The target is a small phage protein, or possibly one domain of it. Its binding site combines several strands with the loops beside them, and the binder is a 125-residue nanobody. All structures and outcomes here are computational predictions, and none comes from an assay.

Target sequence: MLTTVYLILSICNGHSCDFKGLEEFTGSKENAIQVCQIARQDYPASDDIQCYFKTEDSDGVYFDSVDGQYEIIIDKD

Starting nanobody: DVQLVESGGGLVQPGGSLRLSCAASGFTFTDELMGWFRQAPGKEREFIGAISGSKRMRYYAISERGRFTISRDNSKNTLYLQMNSLRPEDTAVYYCAAPRSSSIHVPNPDDYDYWGQGTLVTVSS

Modelled complex:
């Protein structure tokens, strides 16, 4: 089964947040995680750049960080 | 003047539920990202989650996924935290917070300038 992991920069101010997709990696779950985490090392550690799984249903888009620290939910309404 | 007032804390048994409220005034509520934090005795403040002013984006930093839900009612200028399946380790003072600056690292309490006084939640068998 193929899994895609997304390298994403989150940019927030006091009013809203934007998510900018930097790269995506498709492969086995373990390989996609590993490649994304290696690619993340090319970015400054102080940035809000993380690797996420993305799922989507009729209610929203869900980003779960591969390290289990964050869950971000974007509603479709 | 910005003012944040939490309410809804209290004593609850393990497995119970509580809904916390944060009444906000002194700013345009619909434009502001709002966050929830908690602080257990002897610990630093811990980020729970945040919700954008548009309500379209919610952040959760809690490993206990699915137990807590953040929402807001812009007609009442009120932020909510629904807590389910409560455990003794959830015992803490719960705070709502709002940032002042235009750029923040959402989980970092140092980026939030406005804080409520807190509401105590005690989960005890």
């Amino acid at each position: 089964m193929l899994t895609t992991v997304y390298l994403i920069l989150s940019i927030c101010n006091g009013h809203s947040c934007d998510f900018k997709g930097l790269e995506e990696f498709t492969g086995s779950k373990e390989n996609a995680i590993q490649v994304c985490q290696i690619a993340r090392q090319d970015y400054p550690a102080s940035d809000d750049i993380q690797c996420y799984f993305k799922t989507e249903d009729s209610d929203g888009v869900y980003f779960d960080s591969v390290d289990g620290q964050y869950e971000i939910i974007i509603d479709k309404d | 003047d910005v003012q944040l007032v939490e309410s809804g804390g209290g004593l609850v048994q393990p497995g119970g539920s509580l809904r916390l409220s944060c009444a906000a005034s002194g700013f345009t509520f619909t434009d502001e990202l709002m966050g929830w934090f908690r602080q257990a005795p002897g610990k630093e403040r811990e980020f729970i989650g945040a919700i954008s002013g548009s309500k379209r984006m919610r952040y959760y930093a809690i490993s206990e996924r699915g137990r807590f839900t953040i929402s807001r009612d812009n007609s009442k200028n009120t932020l909510y935290l629904q807590m389910n399946s409560l455990r003794p380790e959830d015992t803490a003072v719960y705070y709502c917070a709002a940032p002042r600056s235009s750029s923040i690292h959402v989980p970092n309490p140092d980026d939030y300038d406005y804080w409520g006084q807190g509401t105590l939640v005690t989960v005890s068998s």

Residues are numbered sequentially along each chain, without an antibody numbering scheme. In the starting model, the binder's CDR2 loop and the adjoining framework pair backbone to backbone with the target strand bearing Glu71, Ile73 and Asp75. CDR1 meets a target loop at Gly14, while CDR3 reaches the target's Asp48 and Tyr70. Each mutant is compared with the baseline, the best design up to that point.

## S103L

The binder's Ser103, in CDR3, only grazes target Cys12 and Asn13. Changing it to leucine leaves predicted affinity about level, so serine stays. Leucine merely brushes target Ile11 and Cys12, which suggests that its extra hydrophobic surface finds nowhere to bury itself.

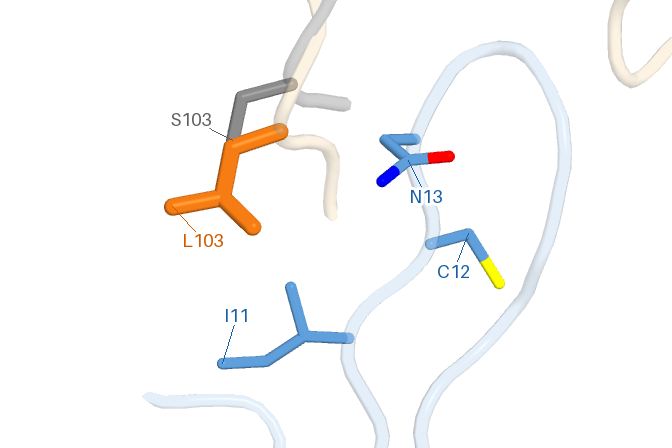
S103L, with the old side chain in gray, the new one in orange, and target Ile11, Cys12 and Asn13 in blue. Only one of the repeated predictions is pictured each time, with dashes for its possible hydrogen bonds; the text goes by what most predictions agree on, which may be fewer bonds.

## M57V and H105R

In the binder's CDR2, Met57 rests on target Cys17, Phe19, Ile72 and Ile74, while His105 in CDR3 hydrogen-bonds to target Asp48. With valine and arginine in their places, predicted affinity rises sharply, and this mutant becomes the baseline.

Val57 keeps all of that packing except Ile72, and Arg105 lies against Asp48. Binder Gly53 and Ser54 also gain hydrogen bonds to the backbone of target Gly14 and His15. Compact valine may suit the hydrophobic patch, and arginine its acidic neighbor, but neither mutation can be credited alone.

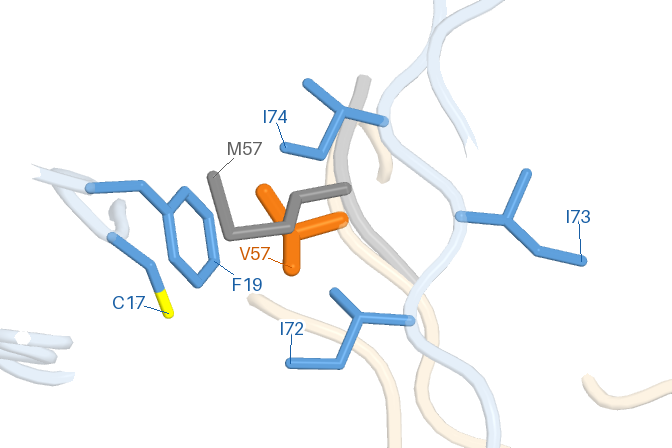
M57V beside target Cys17, Phe19, Ile72 and Ile74.

## K55G

Lys55 of the binder's CDR2 makes only glancing contact with target Asp75. The glycine mutant ranks about the same and is not carried forward. Gly55 is equally peripheral. Binder Gly53 and Ser54 lose hydrogen bonds to the target loop, while binder Ile104 gains one to target Cys12, perhaps offsetting the loss.

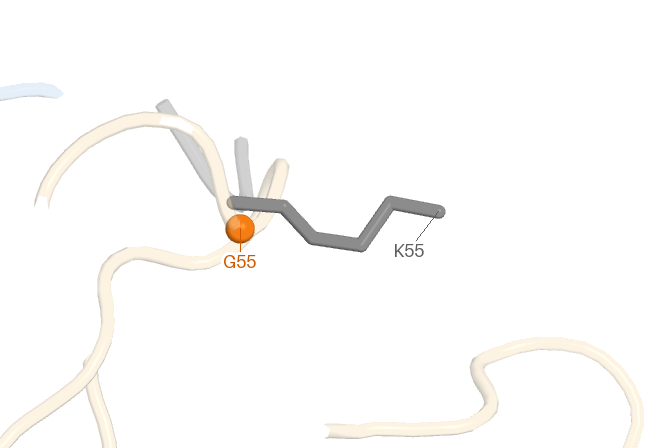
K55G, with no target residue near enough to be drawn.

## G53W and R58K

Binder Gly53 forms backbone hydrogen bonds with target Gly14 and His15. Farther along CDR2, Arg58 pairs with and leans on target Ile73 and makes a salt bridge to Asp75. Substituting tryptophan and lysine ranks lower, so the baseline holds.

Trp53 loses glycine's bonds and only skims His15, while Lys58 keeps the backbone bond and salt bridge but loses the packing. A bulky ring may prevent the two backbones from meeting, though either mutation could be responsible.

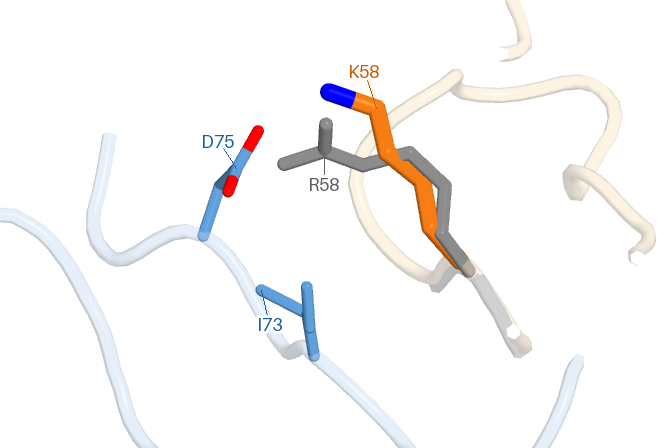
R58K next to target Ile73 and Asp75.

## V57A

This mutation trims the binder's Val57, which sits on target Cys17, Phe19 and Ile74, to alanine. Predicted affinity falls, and valine is retained. Ala57 still reaches Cys17 and Phe19 but not Ile74, so a lone methyl group probably fills too little of this hydrophobic patch.

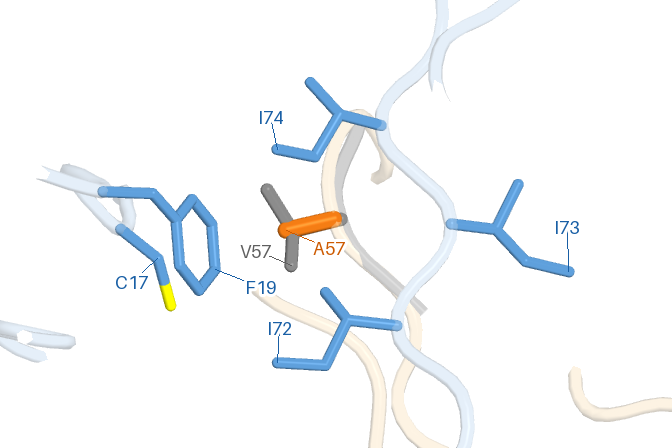
V57A facing target Cys17, Phe19 and Ile74.

## V57I

Here the same binder valine, against target Cys17, Phe19 and Ile74, grows by one carbon to isoleucine. The mutant comes out behind in the prediction and is set aside. Ile57 keeps those partners and adds target Ser16, but binder Leu33 loses its packing against target Cys12. The extra bulk may disturb the fit nearby.

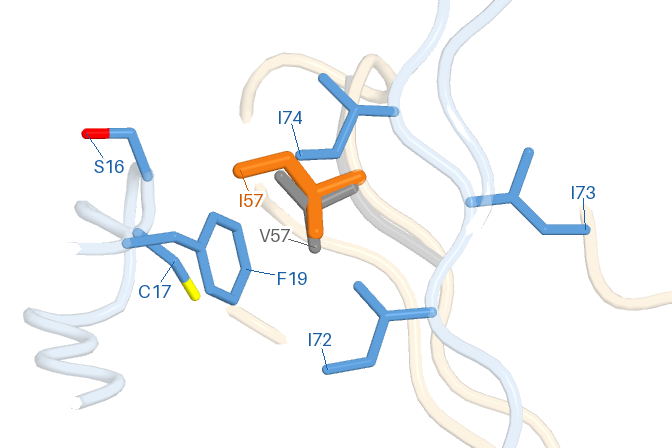
V57I with target Ser16, Cys17, Phe19 and Ile74.

## Y59R

The binder's Tyr59, in CDR2, hydrogen-bonds to target Ser10 and lies against Cys12 and Ile72. Arginine here is expected to reduce affinity greatly, and tyrosine stays. The model cannot place this mutant reliably, so its contacts are unknown. One plausible cost is burying a charge against a largely nonpolar surface.

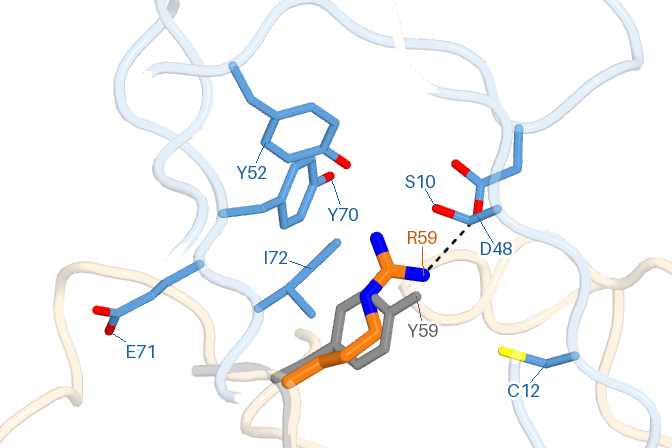
Y59R among target Ser10, Cys12, Tyr70 and Ile72.

## T30G

In CDR1, binder Thr30 uses its backbone to hydrogen-bond to target His15. Swapping it for glycine has little effect on predicted affinity, and the baseline stands. The bond survives, as it needs no side chain. Elsewhere, CDR3 gains packing against target Asn13 and Ser46, while binder Arg56 loses its packing against target Asp77.

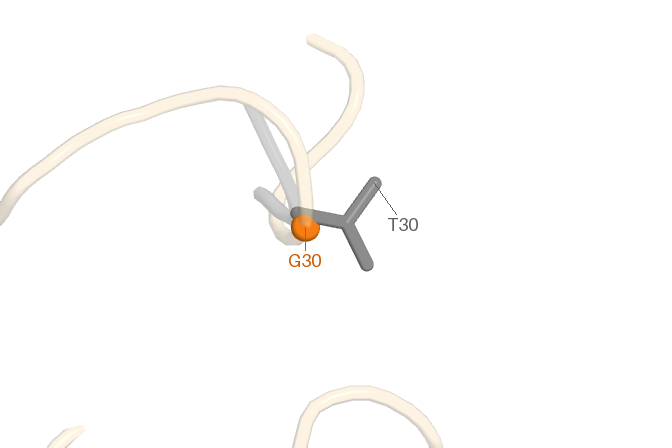
T30G, with no target residue within drawing range.

## Y59A

Alanine removes the side chain with which binder Tyr59 engages target Ser10, Cys12 and Ile72. The prediction is roughly a tie, so the mutation is not adopted. Ala59 hardly reaches target Glu71 and Ile72, and binder Ile62 gains contact with target Asp64. The ring appears dispensable, which suggests that Y59R suffers from what arginine introduces more than from the loss of tyrosine.

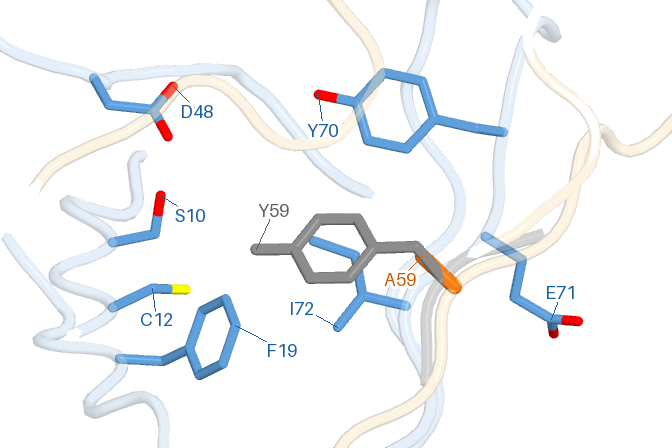
Y59A near target Ser10, Cys12, Glu71 and Ile72.

## E32Y

Glu32, in the binder's CDR1, sits at the fringe of target Gly14 and His15. With tyrosine there, the mutant ranks higher and becomes the baseline.

Tyr32 touches the same residues just as lightly, and binder Tyr59 loses its bond to target Ser10 and its packing against Cys12. These contacts do not explain the gain. Removing a negative charge may help against an acidic target, but that is conjecture.

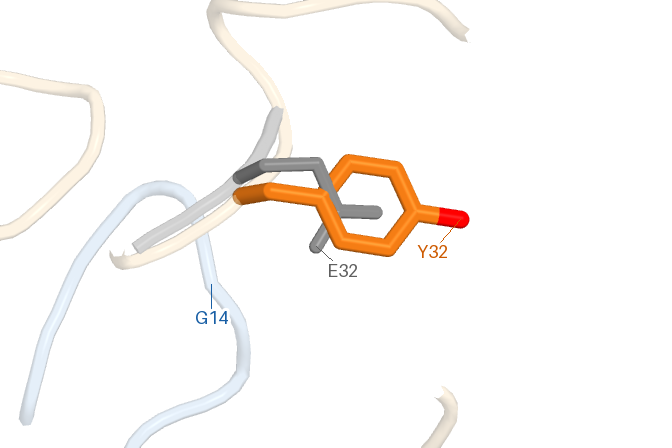
E32Y beside target Gly14.

## V57T

Threonine replaces one methyl of binder Val57 with a hydroxyl, at the patch formed by target Cys17, Phe19 and Ile74. Predicted affinity holds about steady, and valine remains. Thr57 contacts Cys17 and Phe19 but loses Ile74, just as alanine does. That contact alone therefore seems not to decide the outcome, and a branched side chain of valine's size may matter more.

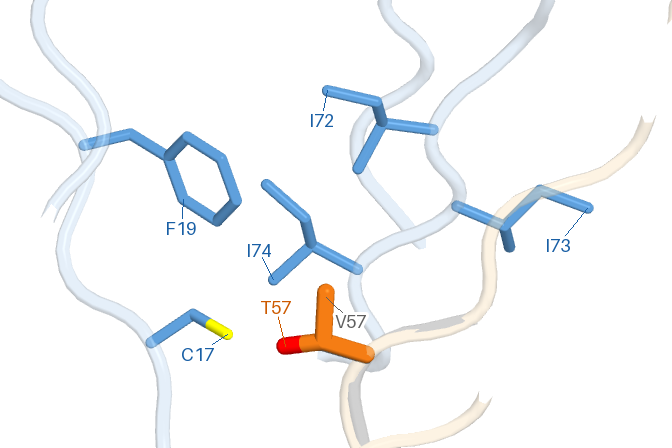
V57T alongside target Cys17, Phe19 and Ile74.

## L33N and R58L

Binder Leu33, in CDR1, nestles against target Cys12 and Gly14 and bonds to the Gly14 backbone. Binder Arg58 pairs with target Ile73 and bridges to Asp75. When they become asparagine and leucine, predicted affinity falls steeply, and both mutations are dropped.

No dependable model of the complex emerges. Asparagine makes a hydrophobic contact polar and leucine cannot form a salt bridge, so either or both could account for the decline.

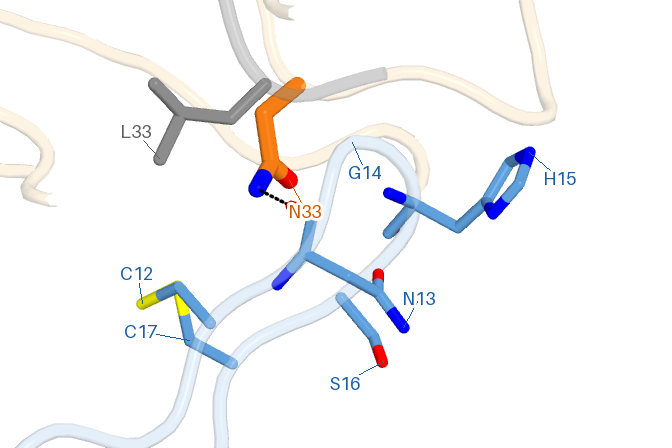
L33N by the target stretch from Cys12 to Cys17.

## V57I with Tyr32 in place

Isoleucine again replaces binder Val57 against target Cys17, Phe19 and Ile74, now in the baseline carrying E32Y. This mutant ranks far lower, so valine stays.

Ile57 loses Ile74, and binder Thr30, Gly53 and Ser54 lose hydrogen bonds to target Gly14 and His15. New contacts with target Cys12 and Tyr70 evidently do not compensate. In both backgrounds, the larger side chain seems to unsettle the grip on the target loop.

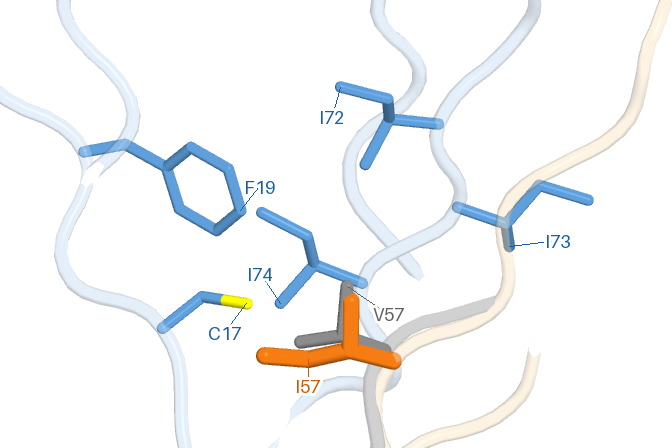
V57I near target Cys17, Phe19, Ile72 and Ile74.

## G53E and S102Y

This mutant puts glutamate at binder Gly53, the backbone partner of target Gly14 and His15, and tyrosine at CDR3's Ser102, which rests on target Asn13. It comes out far behind in the prediction and is discarded.

Glu53 lies against target His15 and Ser16 without glycine's hydrogen bonds, and Tyr102 only brushes the loop. Binder Thr30 and Ser54 also lose bonds to His15. A side chain at position 53 may again be in the way, although the tyrosine could contribute.

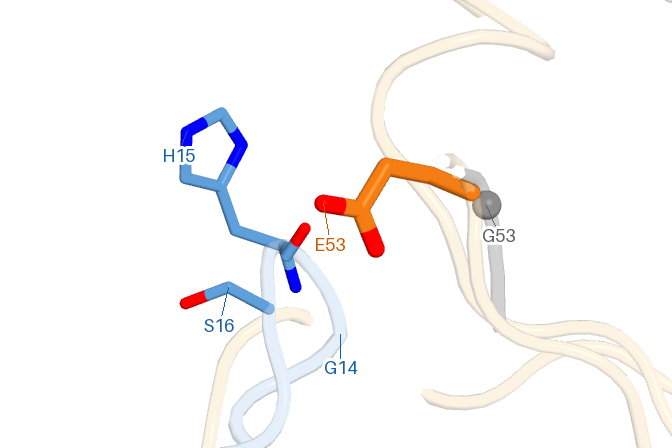
G53E with target Gly14, His15 and Ser16.

## V106I

Val106 in the binder's CDR3 has only faint contact with target Cys12 and Asp48. Lengthening it to isoleucine is expected to reduce affinity sharply, and the baseline is unchanged. Ile106 makes the same faint contacts, while target Tyr70 loses binder Tyr59 as a partner and gains binder Phe47. These modest shifts do not account for so large a drop.

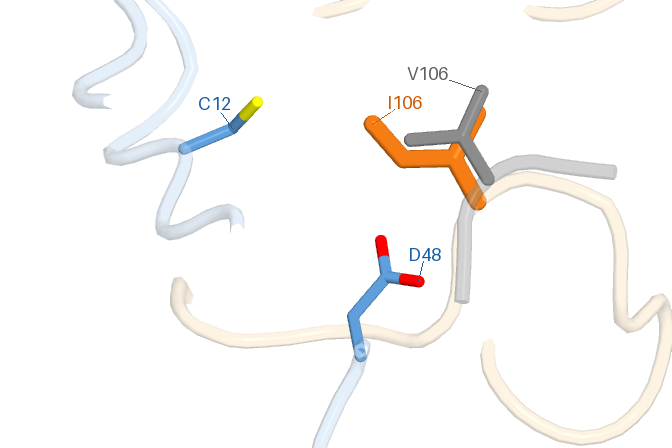
V106I near target Cys12 and Asp48.

## P107I

Next along CDR3, binder Pro107 sits against target Tyr70. Predicted affinity rises when it becomes isoleucine, and this mutant takes over as the baseline. Ile107 keeps the Tyr70 contact, and binder Tyr59 regains its packing against target Cys12. Isoleucine may cover the aromatic ring better, or removing proline's backbone constraint may let the loop settle.

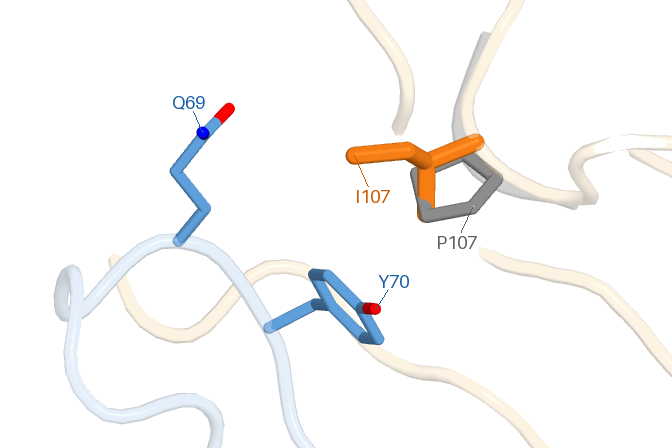
P107I beside target Gln69 and Tyr70.

## G53D and R58E

Acidic residues replace binder Gly53, bonded to target Gly14 and His15, and binder Arg58, which engages target Ile73 and Asp75. The pair ranks far lower and is not kept.

Asp53 touches target Ser16 but loses glycine's backbone bonds, and binder Thr30 and Asp31 lose theirs to His15. Glu58 still pairs with Ile73, but now holds a negative charge close to Asp75. Repulsion and a disrupted loop are both likely costs, and this mutant cannot separate them.

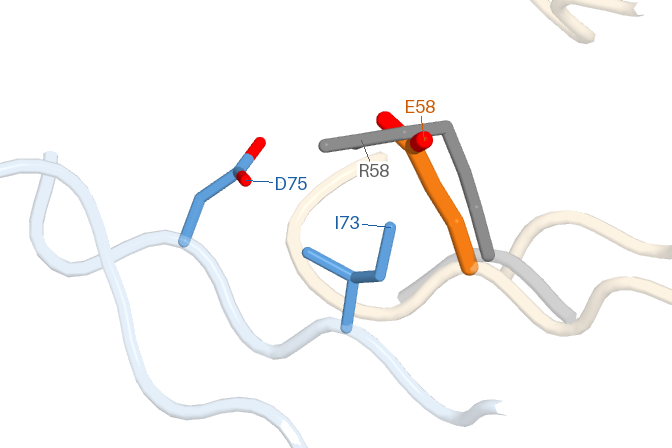
R58E opposite target Ile73 and Asp75.

## S52R

The binder's Ser52, in CDR2, lies just within reach of target Gly14, His15 and Cys17. Arginine there comes out about even in the prediction, so serine stays.

Arg52 spreads across target Cys12, His15, Ser16 and Cys17 and bonds to the Asn13 backbone, and binder Arg105 gains a salt bridge to target Asp47. However, binder Leu33 and Tyr59 lose their packing against Cys12, and binder Asp31 loses its bond to His15. The new contacts seem to replace existing ones with no net benefit.

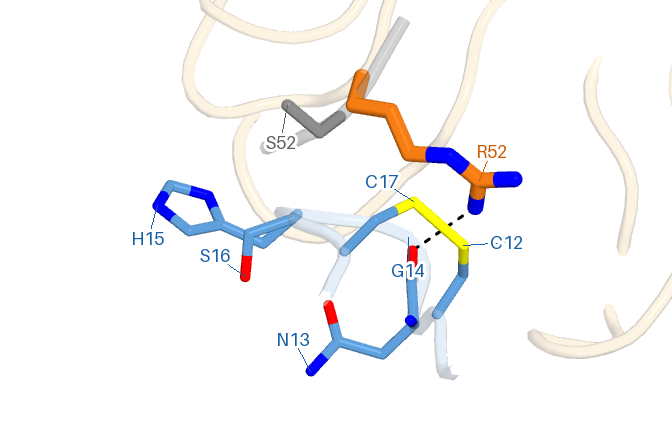
S52R along the target stretch from Cys12 to Cys17.

## What the predictions favor

The best design carries E32Y, M57V, H105R and P107I. Its predicted affinity is far above that of the start, and its interface is modelled with confidence.

Final nanobody: DVQLVESGGGLVQPGGSLRLSCAASGFTFTDYLMGWFRQAPGKEREFIGAISGSKRVRYYAISERGRFTISRDNSKNTLYLQMNSLRPEDTAVYYCAAPRSSSIRVINPDDYDYWGQGTLVTVSS

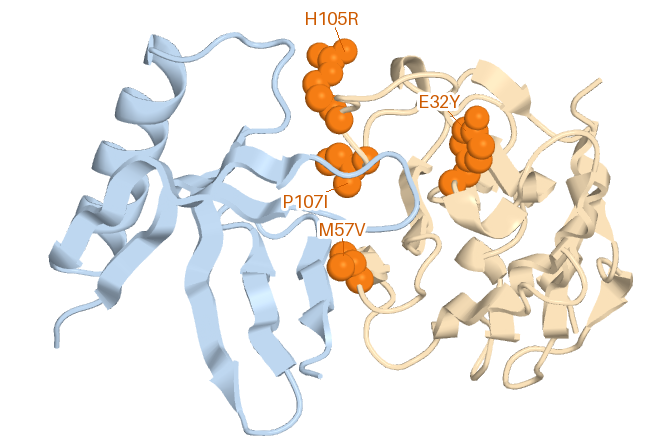
The whole final complex, with the target in pale blue, the binder in pale orange, and side chains that differ from the start as orange spheres.

The predictions favor a binder that meets this target backbone to backbone in two places. Binder Arg56, Arg58 and Tyr60 pair with the target strand from Glu71 to Asp75, while binder Asp31, Leu33, Gly53 and Ser54 hold the target loop at Gly14 and His15. Positive side chains complement the acidic surface, with binder Arg56, Arg58 and Arg65 forming salt bridges and Arg105 lying beside target Asp48.

Among the binder's other side chains, the favored choices are a small branched residue at 57, either valine or threonine, isoleucine at 107 against target Tyr70, and valine at 106. Tyrosine is preferred to glutamate at 32, for unclear reasons. Positions 30, 52, 55 and 103 tolerate the substitutions tried, and 59 accepts alanine.

The predictions disfavor alanine or isoleucine at binder position 57, arginine at 59 and isoleucine at 106. Every mutant that replaces Gly53, Arg58 or Leu33 also ranks lower, though each carries a second mutation. The safest reading is to keep glycine at 53, arginine at 58 and a hydrophobic residue at 33, and to avoid bulk that crowds the target loop.